How can a small protein grip a helical surface where greasy side chains lie among polar and charged ones? Covering nonpolar groups is generally favorable, but taking water away from polar groups carries a cost unless they find new partners. Here that surface belongs to the RyR domain containing protein of Olleya phage Harreka_1, and the binder is a 66-residue minibinder.

Target sequence: MEKLEQIAKTCHAVHRAYCLQAGIKTQPEWDEVKTEHKLTVFSTIEKILSGEIKTQAQSHKNFVSFKKSNGWEYGVNYSVDLKTNPRLVENFEHLHLEDRIKESVFLECVKSFIN

Starting binder: MKIEDIKIKSEEELQELIGEKAREFVKKAMKSENKEEMEEILKELGKEIVILARNYIEYLEEEEEN

This is the structural model for those sequences.
């Protein structure tokens, strides 16, 4: 049984449910998620399960670091062509409330598998 | 106590309550093998989190009205 994928599917579903109800930008269902994104989710989950990521600030820092290493940077508008994302702010506290909630939901769901 | 009545006066309180709801959901989801039951649980969780966020926004708006 592939435990990592089970954790990813479950946490993705919870994260997606929040975004849909909040009326904010929402990822597709897990089976429709691009492979590159799935690999990122698996890597993030492994870091949370190992204790490398424990807090919302650490999770956000990991996200920013990963995106910057792939050529992304802060931009007022989300753009794949320009590789800009308004979420690439330096500190977790500078995110809009809805995005802070979104990151917290995912983090807490993954942490629930630590036992 | 109804979730609509929960007073949330800080982001830390909001995040703790959201964490509790997420952990409750994971426990229910791990016990469910029925896709329809899972979808209902997910929908209910999403609603609860949005209500908690709205309660906090209402508190912030009350603070600005004084």
């Amino acid at each position: 049984m592939e435990k990592l994928e089970q954790i990813a599917k479950t946490c993705h579903a919870v994260h997606r449910a929040y975004c849909l109800q909040a009326g904010i930008k929402t990822q597709p269902e897990w089976d429709e998620v691009k492979t590159e994104h799935k690999l990122t989710v698996f890597s993030t989950i492994e870091k949370i399960l190992s204790g490398e990521i424990k807090t919302q600030a650490q999770s956000h820092k990991n996200f920013v670091s990963f995106k910057k290493s792939n050529g992304w940077e802060y931009g007022v508008n989300y753009s794949v062509d320009l590789k800009t994302n308004p979420r690439l702010v330096e500190n977790f506290e500078h995110l809009h409330l809805e995005d802070r909630i979104k990151e917290s939901v995912f983090l807490e769901c993954v942490k629930s598998f630590i036992n | 106590m109804k979730i609509e009545d929960i007073k949330i006066k800080s982001e830390e309180e909001l995040q703790e309550l959201i964490g509790e709801k997420a952990r409750e959901f994971v426990k229910k989801a791990m016990k469910s093998e029925n896709k329809e039951e899972m979808e209902e649980i997910l929908k209910e969780l999403g609603k609860e989190i949005v209500i908690l966020a709205r309660n906090y926004i209402e508190y912030l708006e009350e603070e600005e009205e004084n």

Every structure and binding outcome described here is computed rather than measured. Each trial mutates the best design so far, and target residues are always identified as the target's.

## Trial 1

Problem: The starting binder has no reliable placement on the target, so its contacts are unknown. Would you expect A22->N/V26->L in helix 1, together with K47->E in helix 2, to destabilise the complex?

Solution: Yes, the complex is predicted to be less stable. The variant cannot be placed reliably either, so no contacts explain the decline.

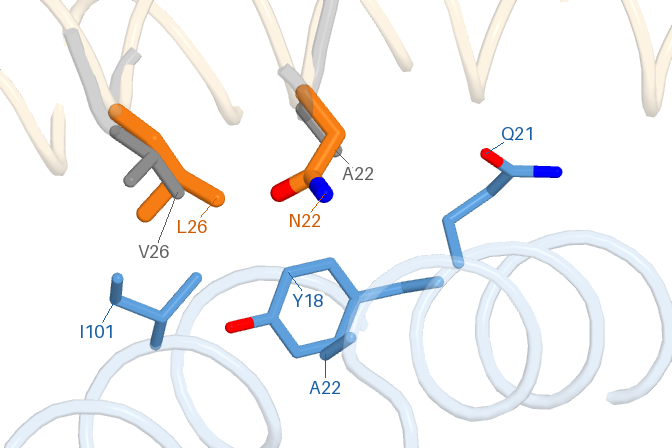
V26->L/A22->N near target Y18, Q21, A22 and I101, with the old binder laid onto the new pose, old side chains gray, new ones orange and target residues blue. Each close-up shows one of several predicted models, with close polar atoms joined by dashes; the text goes by what most predictions agree on, which may be fewer bonds.

## Trial 2

Problem: K43->E/G46->F changes two helix 2 residues with no established contacts. Would dropping it mean missing a better binder?

Solution: No, predicted binding declines. The placement remains uncertain, and the effects of reversing a charge and adding a ring cannot be separated.

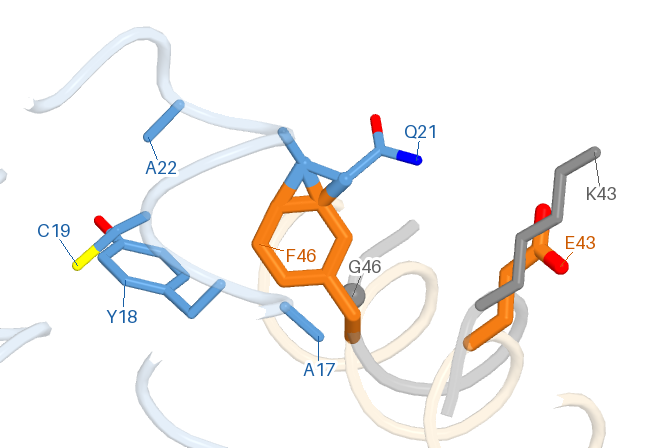
G46->F/K43->E with target A17, Y18, C19, Q21 and A22.

## Trial 3

Problem: L14->E/V50->Y replaces one aliphatic residue in each helix, neither with known partners. How does the variant compare with the starting design?

Solution: It is predicted to bind worse, again without a trustworthy structure to explain why. The starting design stays.

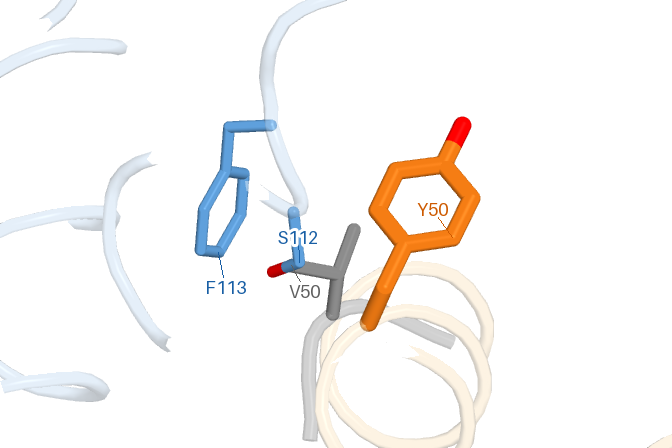
V50->Y with target S112 and F113, the old binder laid onto the new pose.

## Trial 4

Problem: A22->T/M30->L/K43->M alters both helices of the still unplaced binder. Does it raise, lower or preserve binding?

Solution: It raises predicted binding greatly and becomes the best design so far. In helix 1, T22 rests against target E108 and C109, and L30 against target F113. In helix 2, M43 lies across target A17, L20 and Q21. Methionine plausibly suits this largely nonpolar patch better than lysine, but no single mutation can take the credit.

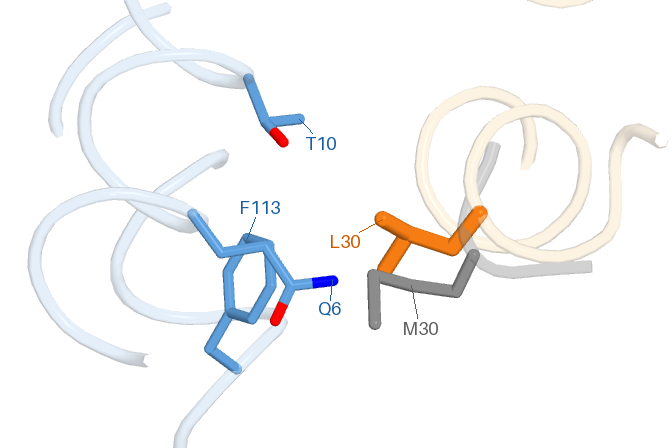
M30->L with target Q6, T10 and F113.

## Trial 5

Problem: Binder L30 touches target F113, while V50 in helix 2 nestles against target Y18, Q21 and A22. Is L30->W/V50->T likely to reinforce the interaction?

Solution: No, the modelled interaction is severely undermined. W30 keeps target F113 and adds target Q6, but T50 only grazes its three neighbours. Binder M43 loses target L20, although L14, V26 and I49 gain contacts. Exchanging a valine methyl for a hydroxyl may spoil a nonpolar fit, and tryptophan's bulk may also contribute.

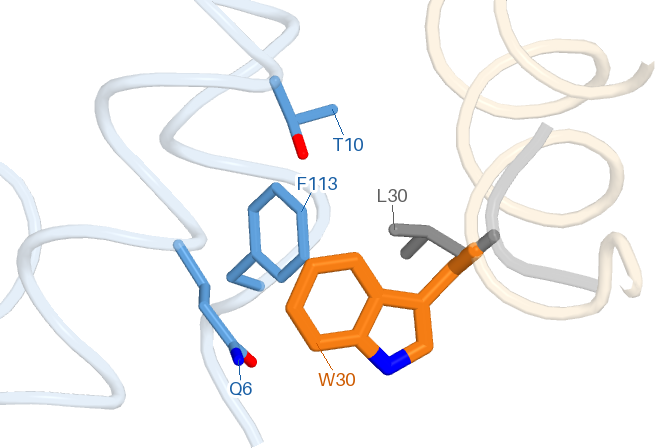
L30->W with target Q6, T10 and F113.

## Trial 6

Problem: Binder L30 meets target F113, and K47 leans on target Q21. Is L30->S/K47->L an improvement over the best design so far?

Solution: No, its predicted binding is on par, and it is not kept. S30 makes no lasting contact, while L47 retains target Q21. Binder V26 now covers target F113, I49 reaches target V105, and M43 gains a backbone hydrogen bond to target Q21. These gains may offset the missing leucine.

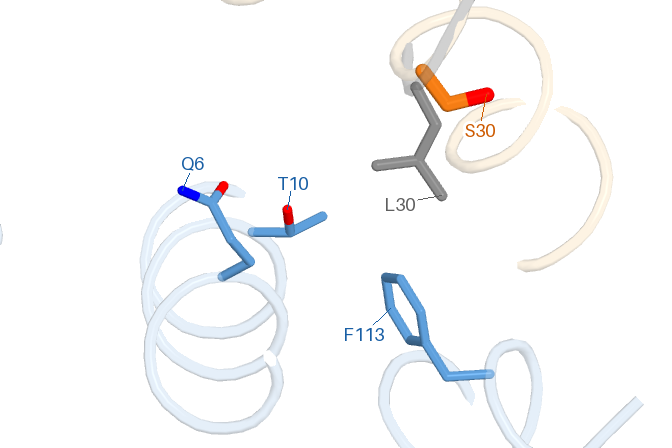
L30->S with target Q6, T10 and F113.

## Trial 7

Problem: Binder G46 skims target A17, Y18 and Q21, and V50, one turn along, sits against target Y18, Q21 and A22. Would you expect G46->A/V50->S to destabilise the complex?

Solution: Yes, predicted stability falls sharply. A46 meets target A17 and Q21, but S50 hardly reaches target Y18 and Q21, and M43 loses its packing against target L20 and Q21. Both small polar replacements for V50 accompany large losses, suggesting a need for nonpolar packing, though neither is tested alone.

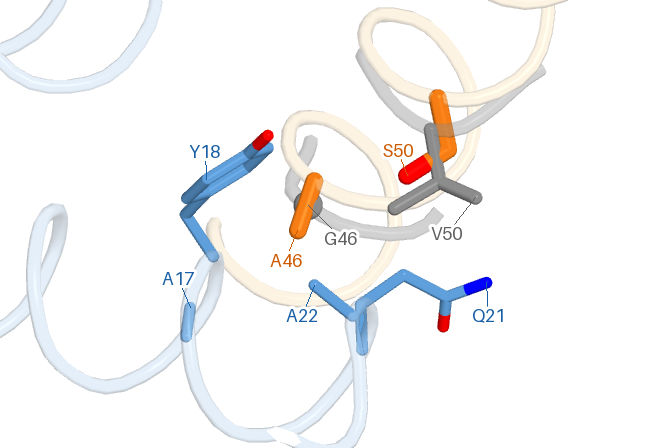
G46->A/V50->S with target A17, Y18, Q21 and A22.

## Trial 8

Problem: Q15 in helix 1 hydrogen bonds to target S104, and M43 covers target A17, L20 and Q21. Would discarding Q15->L/M43->K mean overlooking a better binder?

Solution: No, computed binding declines. L15 trades the hydrogen bond for contact with target I101, and K43 only brushes target A17 and Q21. Either the lost bond or the thinner packing could be responsible.

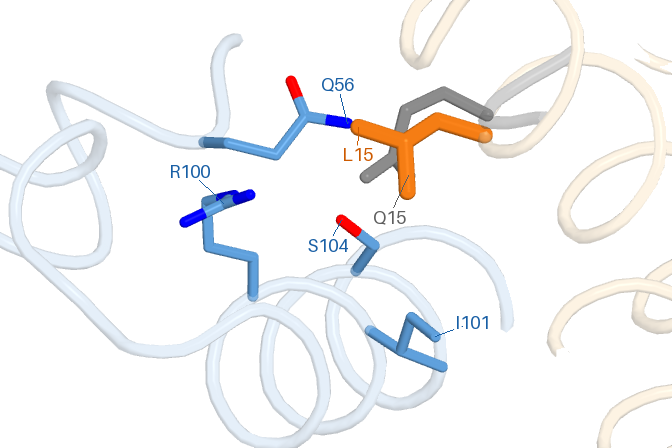
Q15->L with target Q56, R100, I101 and S104.

## Trial 9

Problem: Binder T22 touches target E108 and C109, while M43 spans target A17, L20 and Q21. After T22->V/M43->E, how does binding compare with the best design so far?

Solution: It is predicted to be comparable, so nothing is carried forward. V22 keeps only target C109, E43 just grazes target Q21, and L30 leaves target F113. Compensation may come from binder L14 meeting target I101, F25 meeting target V14, and Q15 hydrogen bonding to target Q56. Methionine at binder position 43 thus appears replaceable in some settings.

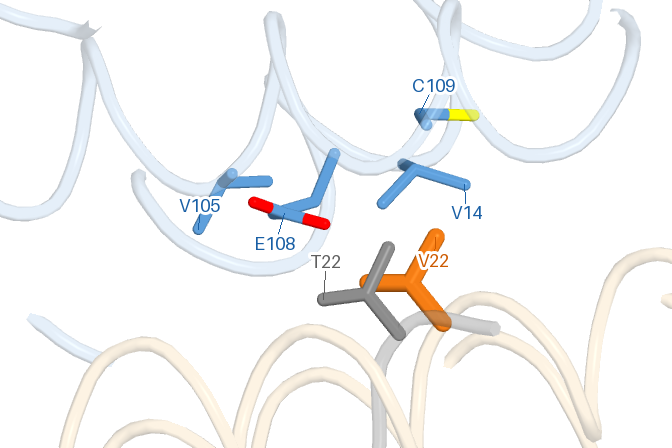
T22->V with target V14, V105, E108 and C109.

## Trial 10

Problem: In helix 2, L42 fits against target A13 and V14, beside M43 on target A17, L20 and Q21. Does L42->F/M43->K raise, lower or preserve binding?

Solution: It lowers predicted binding greatly. F42 keeps the same partners, while K43 again makes only glancing contact with target A17 and Q21. Both returns to lysine accompany losses, so it probably suits this patch poorly, although the larger ring may add strain.

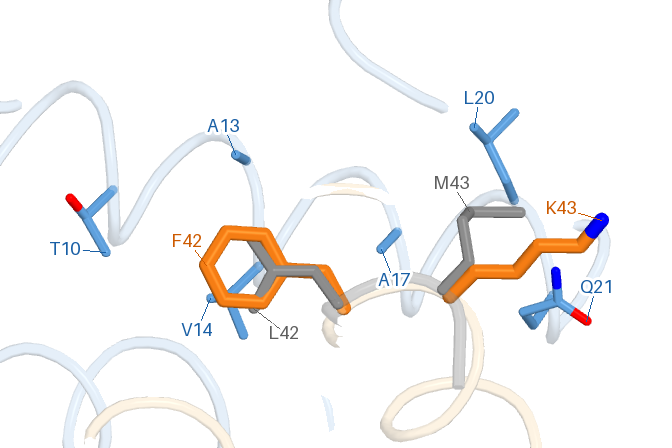
L42->F/M43->K with target T10, A13, V14, A17, L20 and Q21.

## Trial 11

Problem: R23 in helix 1 forms a salt bridge with target E108. In helix 2, I57 rests on target L97, which Y56 lightly brushes. Is R23->Y/Y56->M/I57->F likely to strengthen the interaction?

Solution: No, it is predicted to be much weaker. Y23 lies against target S112 without the salt bridge, M56 takes over target L97, and F57 has no consistent contact. Binder L14 and V26 gain packing. Losing the charge pair is a plausible cause, as is losing the isoleucine's fit.

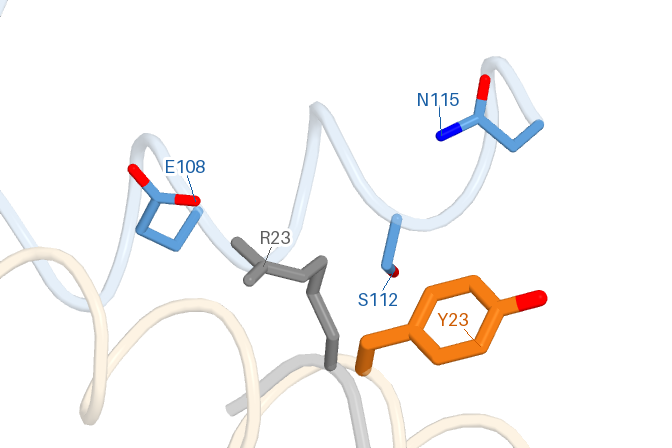
R23->Y with target E108, S112 and N115.

## Trial 12

Problem: In helix 2, I49 touches target Y18, while E65, near the chain's end, has no regular partner. Does I49->V/E65->A improve on the best design so far?

Solution: Yes, predicted binding improves, and both mutations are kept. V49 contacts target Y18 and V105, though the latter contact does not persist in other models. The shorter side chain may fit more comfortably. A65 still lacks a partner, so contacts cannot explain any contribution it makes.

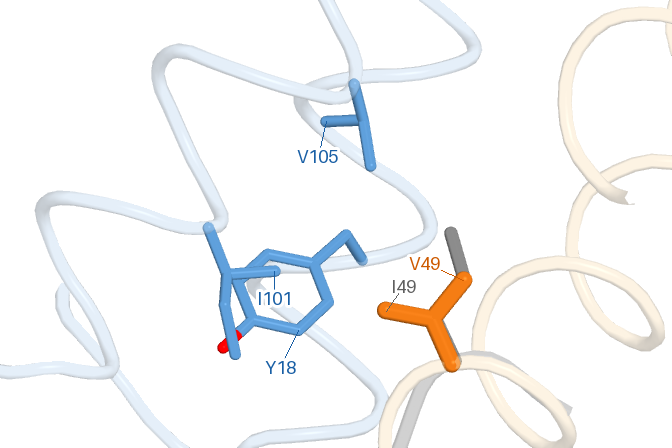
I49->V with target Y18, I101 and V105.

## Trial 13

Problem: E11 in helix 1 lies against target R100 and forms a salt bridge with it, while A53 in helix 2 scarcely reaches target I101. Would you expect E11->D/A53->K to destabilise the complex?

Solution: No, the complex is predicted to be more stable, making this the best design so far. D11 preserves both interactions with target R100. K53 runs along target I101, hydrogen bonds to target Y18 and pairs with target E98. Binder L14, V26 and Y56 gain packing, while K35 loses a salt bridge to target E29. K53 seems the likelier contributor, since its hydrocarbon stem and charged tip both find partners, but it is not tested alone.

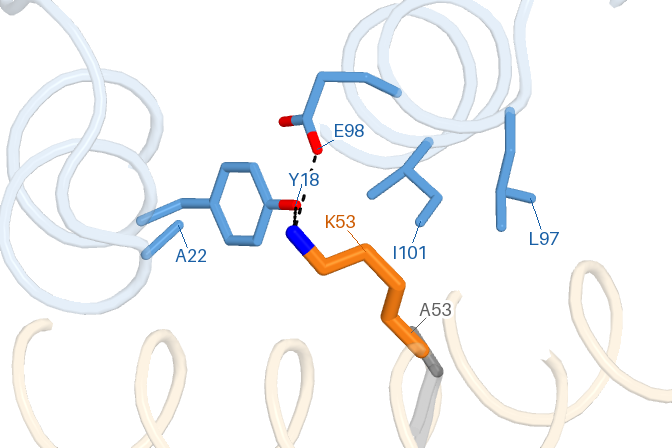
A53->K with target Y18, A22, L97, E98 and I101.

## Trial 14

Problem: I18 in helix 1 contacts target I101, and V49 contacts target Y18. Would skipping I18->D/V49->D mean missing a better binder?

Solution: No, predicted binding drops steeply, and the binder can no longer be placed reliably. Burying two carboxylates against these hydrophobic side chains would probably cost too much in lost hydration.

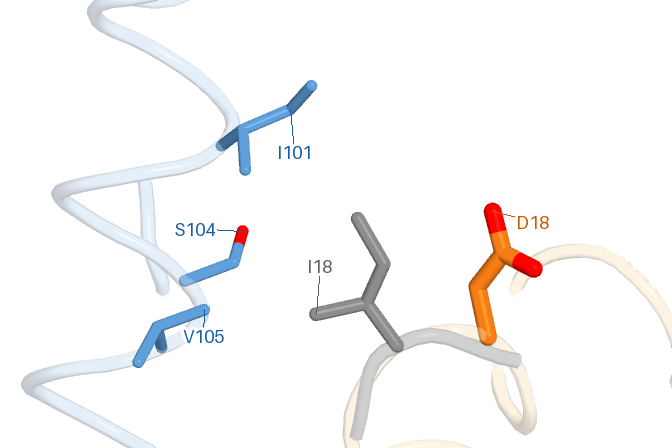
I18->D with target I101, S104 and V105, the variant laid onto the earlier design's pose.

## Trial 15

Problem: Binder Q15 hydrogen bonds to target S104, and G46 lightly touches target A17, Y18 and Q21. How does Q15->F/G46->A compare with the best design so far?

Solution: It is predicted to bind comparably and is not adopted. F15 covers target R100, I101 and S104, and A46 meets its three neighbours more fully. These gains may be offset by the lost hydrogen bond and lost packing at binder D11 and L14. Alanine's apparent tolerance here points toward V50->S as the main problem in trial 7.

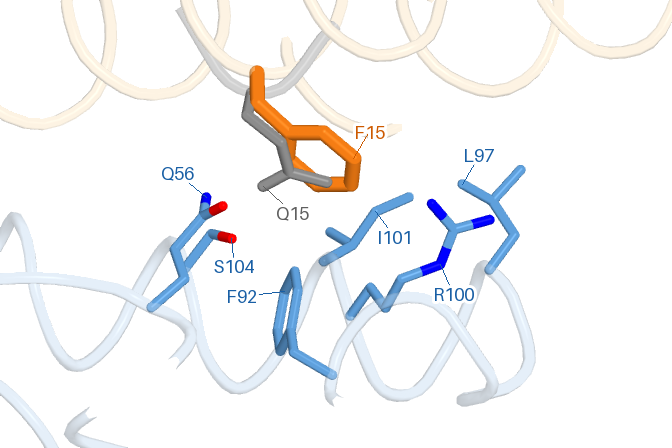
Q15->F with target Q56, F92, L97, R100, I101 and S104.

## Trial 16

Problem: Binder Q15 bonds to target S104, while K27, further along helix 1, grazes target S112. Does Q15->F/K27->R raise, lower or preserve binding?

Solution: It preserves predicted binding, and the best design so far stands. F15 spreads over target Q56, L97, R100, I101 and S104. R27 rests on target S112 and hydrogen bonds to the backbone of target S112 and N115. However, binder D11, L14 and Y56 lose packing, suggesting that new contacts merely replace old ones.

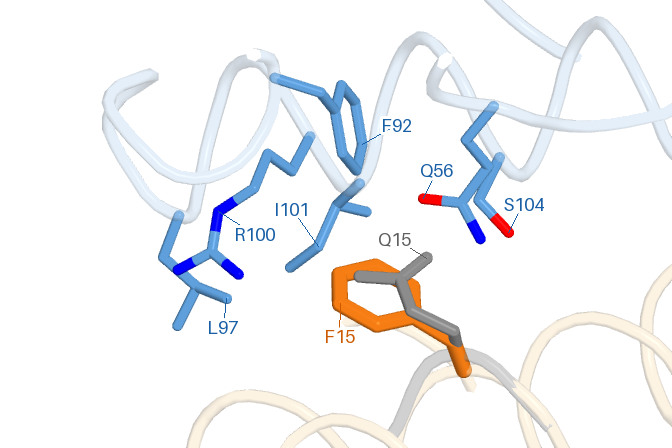
Q15->F among target Q56, F92, L97, R100, I101 and S104.

## Trial 17

Problem: Binder K2 lies in a loop without lasting target contact, and Q15 bonds to target S104. Is K2->R/Q15->F an improvement over the best design so far?

Solution: No, modelled binding is on par, and it is not kept. R2 finds no partner, and F15 makes the same contacts as in trial 16, with the same losses nearby. Binder T22 gains target V105, while E39 comes close to the like-charged target E29. Again, the ring seems to redistribute contacts without a net benefit.

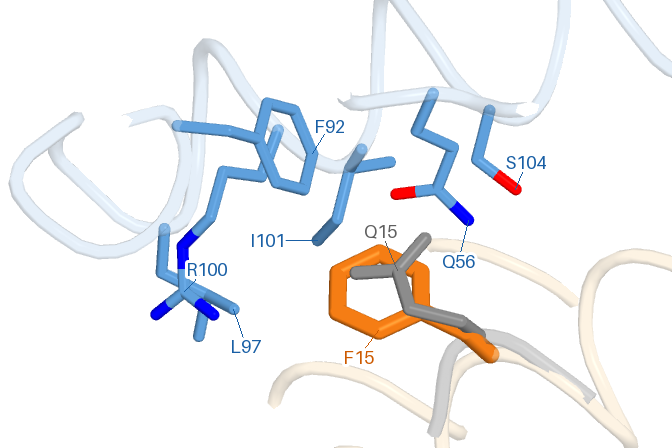
Q15->F beside target Q56, F92, L97, R100, I101 and S104.

## The resulting design

The overall best design comes from trial 13 and carries E11->D/A22->T/M30->L/K43->M/I49->V/A53->K/E65->A. It has a confidently modelled interface and is predicted to bind far better than the start.

Final binder: MKIEDIKIKSDEELQELIGEKTREFVKKALKSENKEEMEEILMELGKEVVILKRNYIEYLEEEEAN

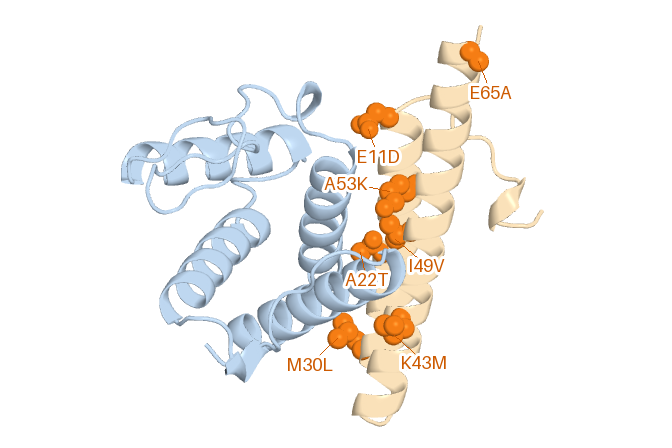
The whole final complex, with the target pale blue, the binder pale orange and side chains that differ from the start as orange spheres.

## What this target wants

The predictions favor two helices presenting a mostly aliphatic face. In helix 1, L14 and I18 cover target I101, while T22 and V26 meet target C109. In helix 2, M38, L42 and M43 follow the target helix from T10 to Q21, V49 and V50 flank target Y18, and Y56 and I57 cover target L97.

Around this face, they favor matched polar partners: an acid at binder position 11 for target R100, arginine at 23 for target E108, and lysine at 53 for target E98 and Y18. Some binder positions appear flexible, accepting glutamine or phenylalanine at 15, threonine or valine at 22, leucine or serine at 30, and glycine or alanine at 46.

The predictions disfavor aspartates at binder positions 18 and 49, small polar residues at 50 and lysine at 43, and they suggest caution about replacing R23 or I57. Because every trial combines mutations, these preferences for individual positions remain inferences.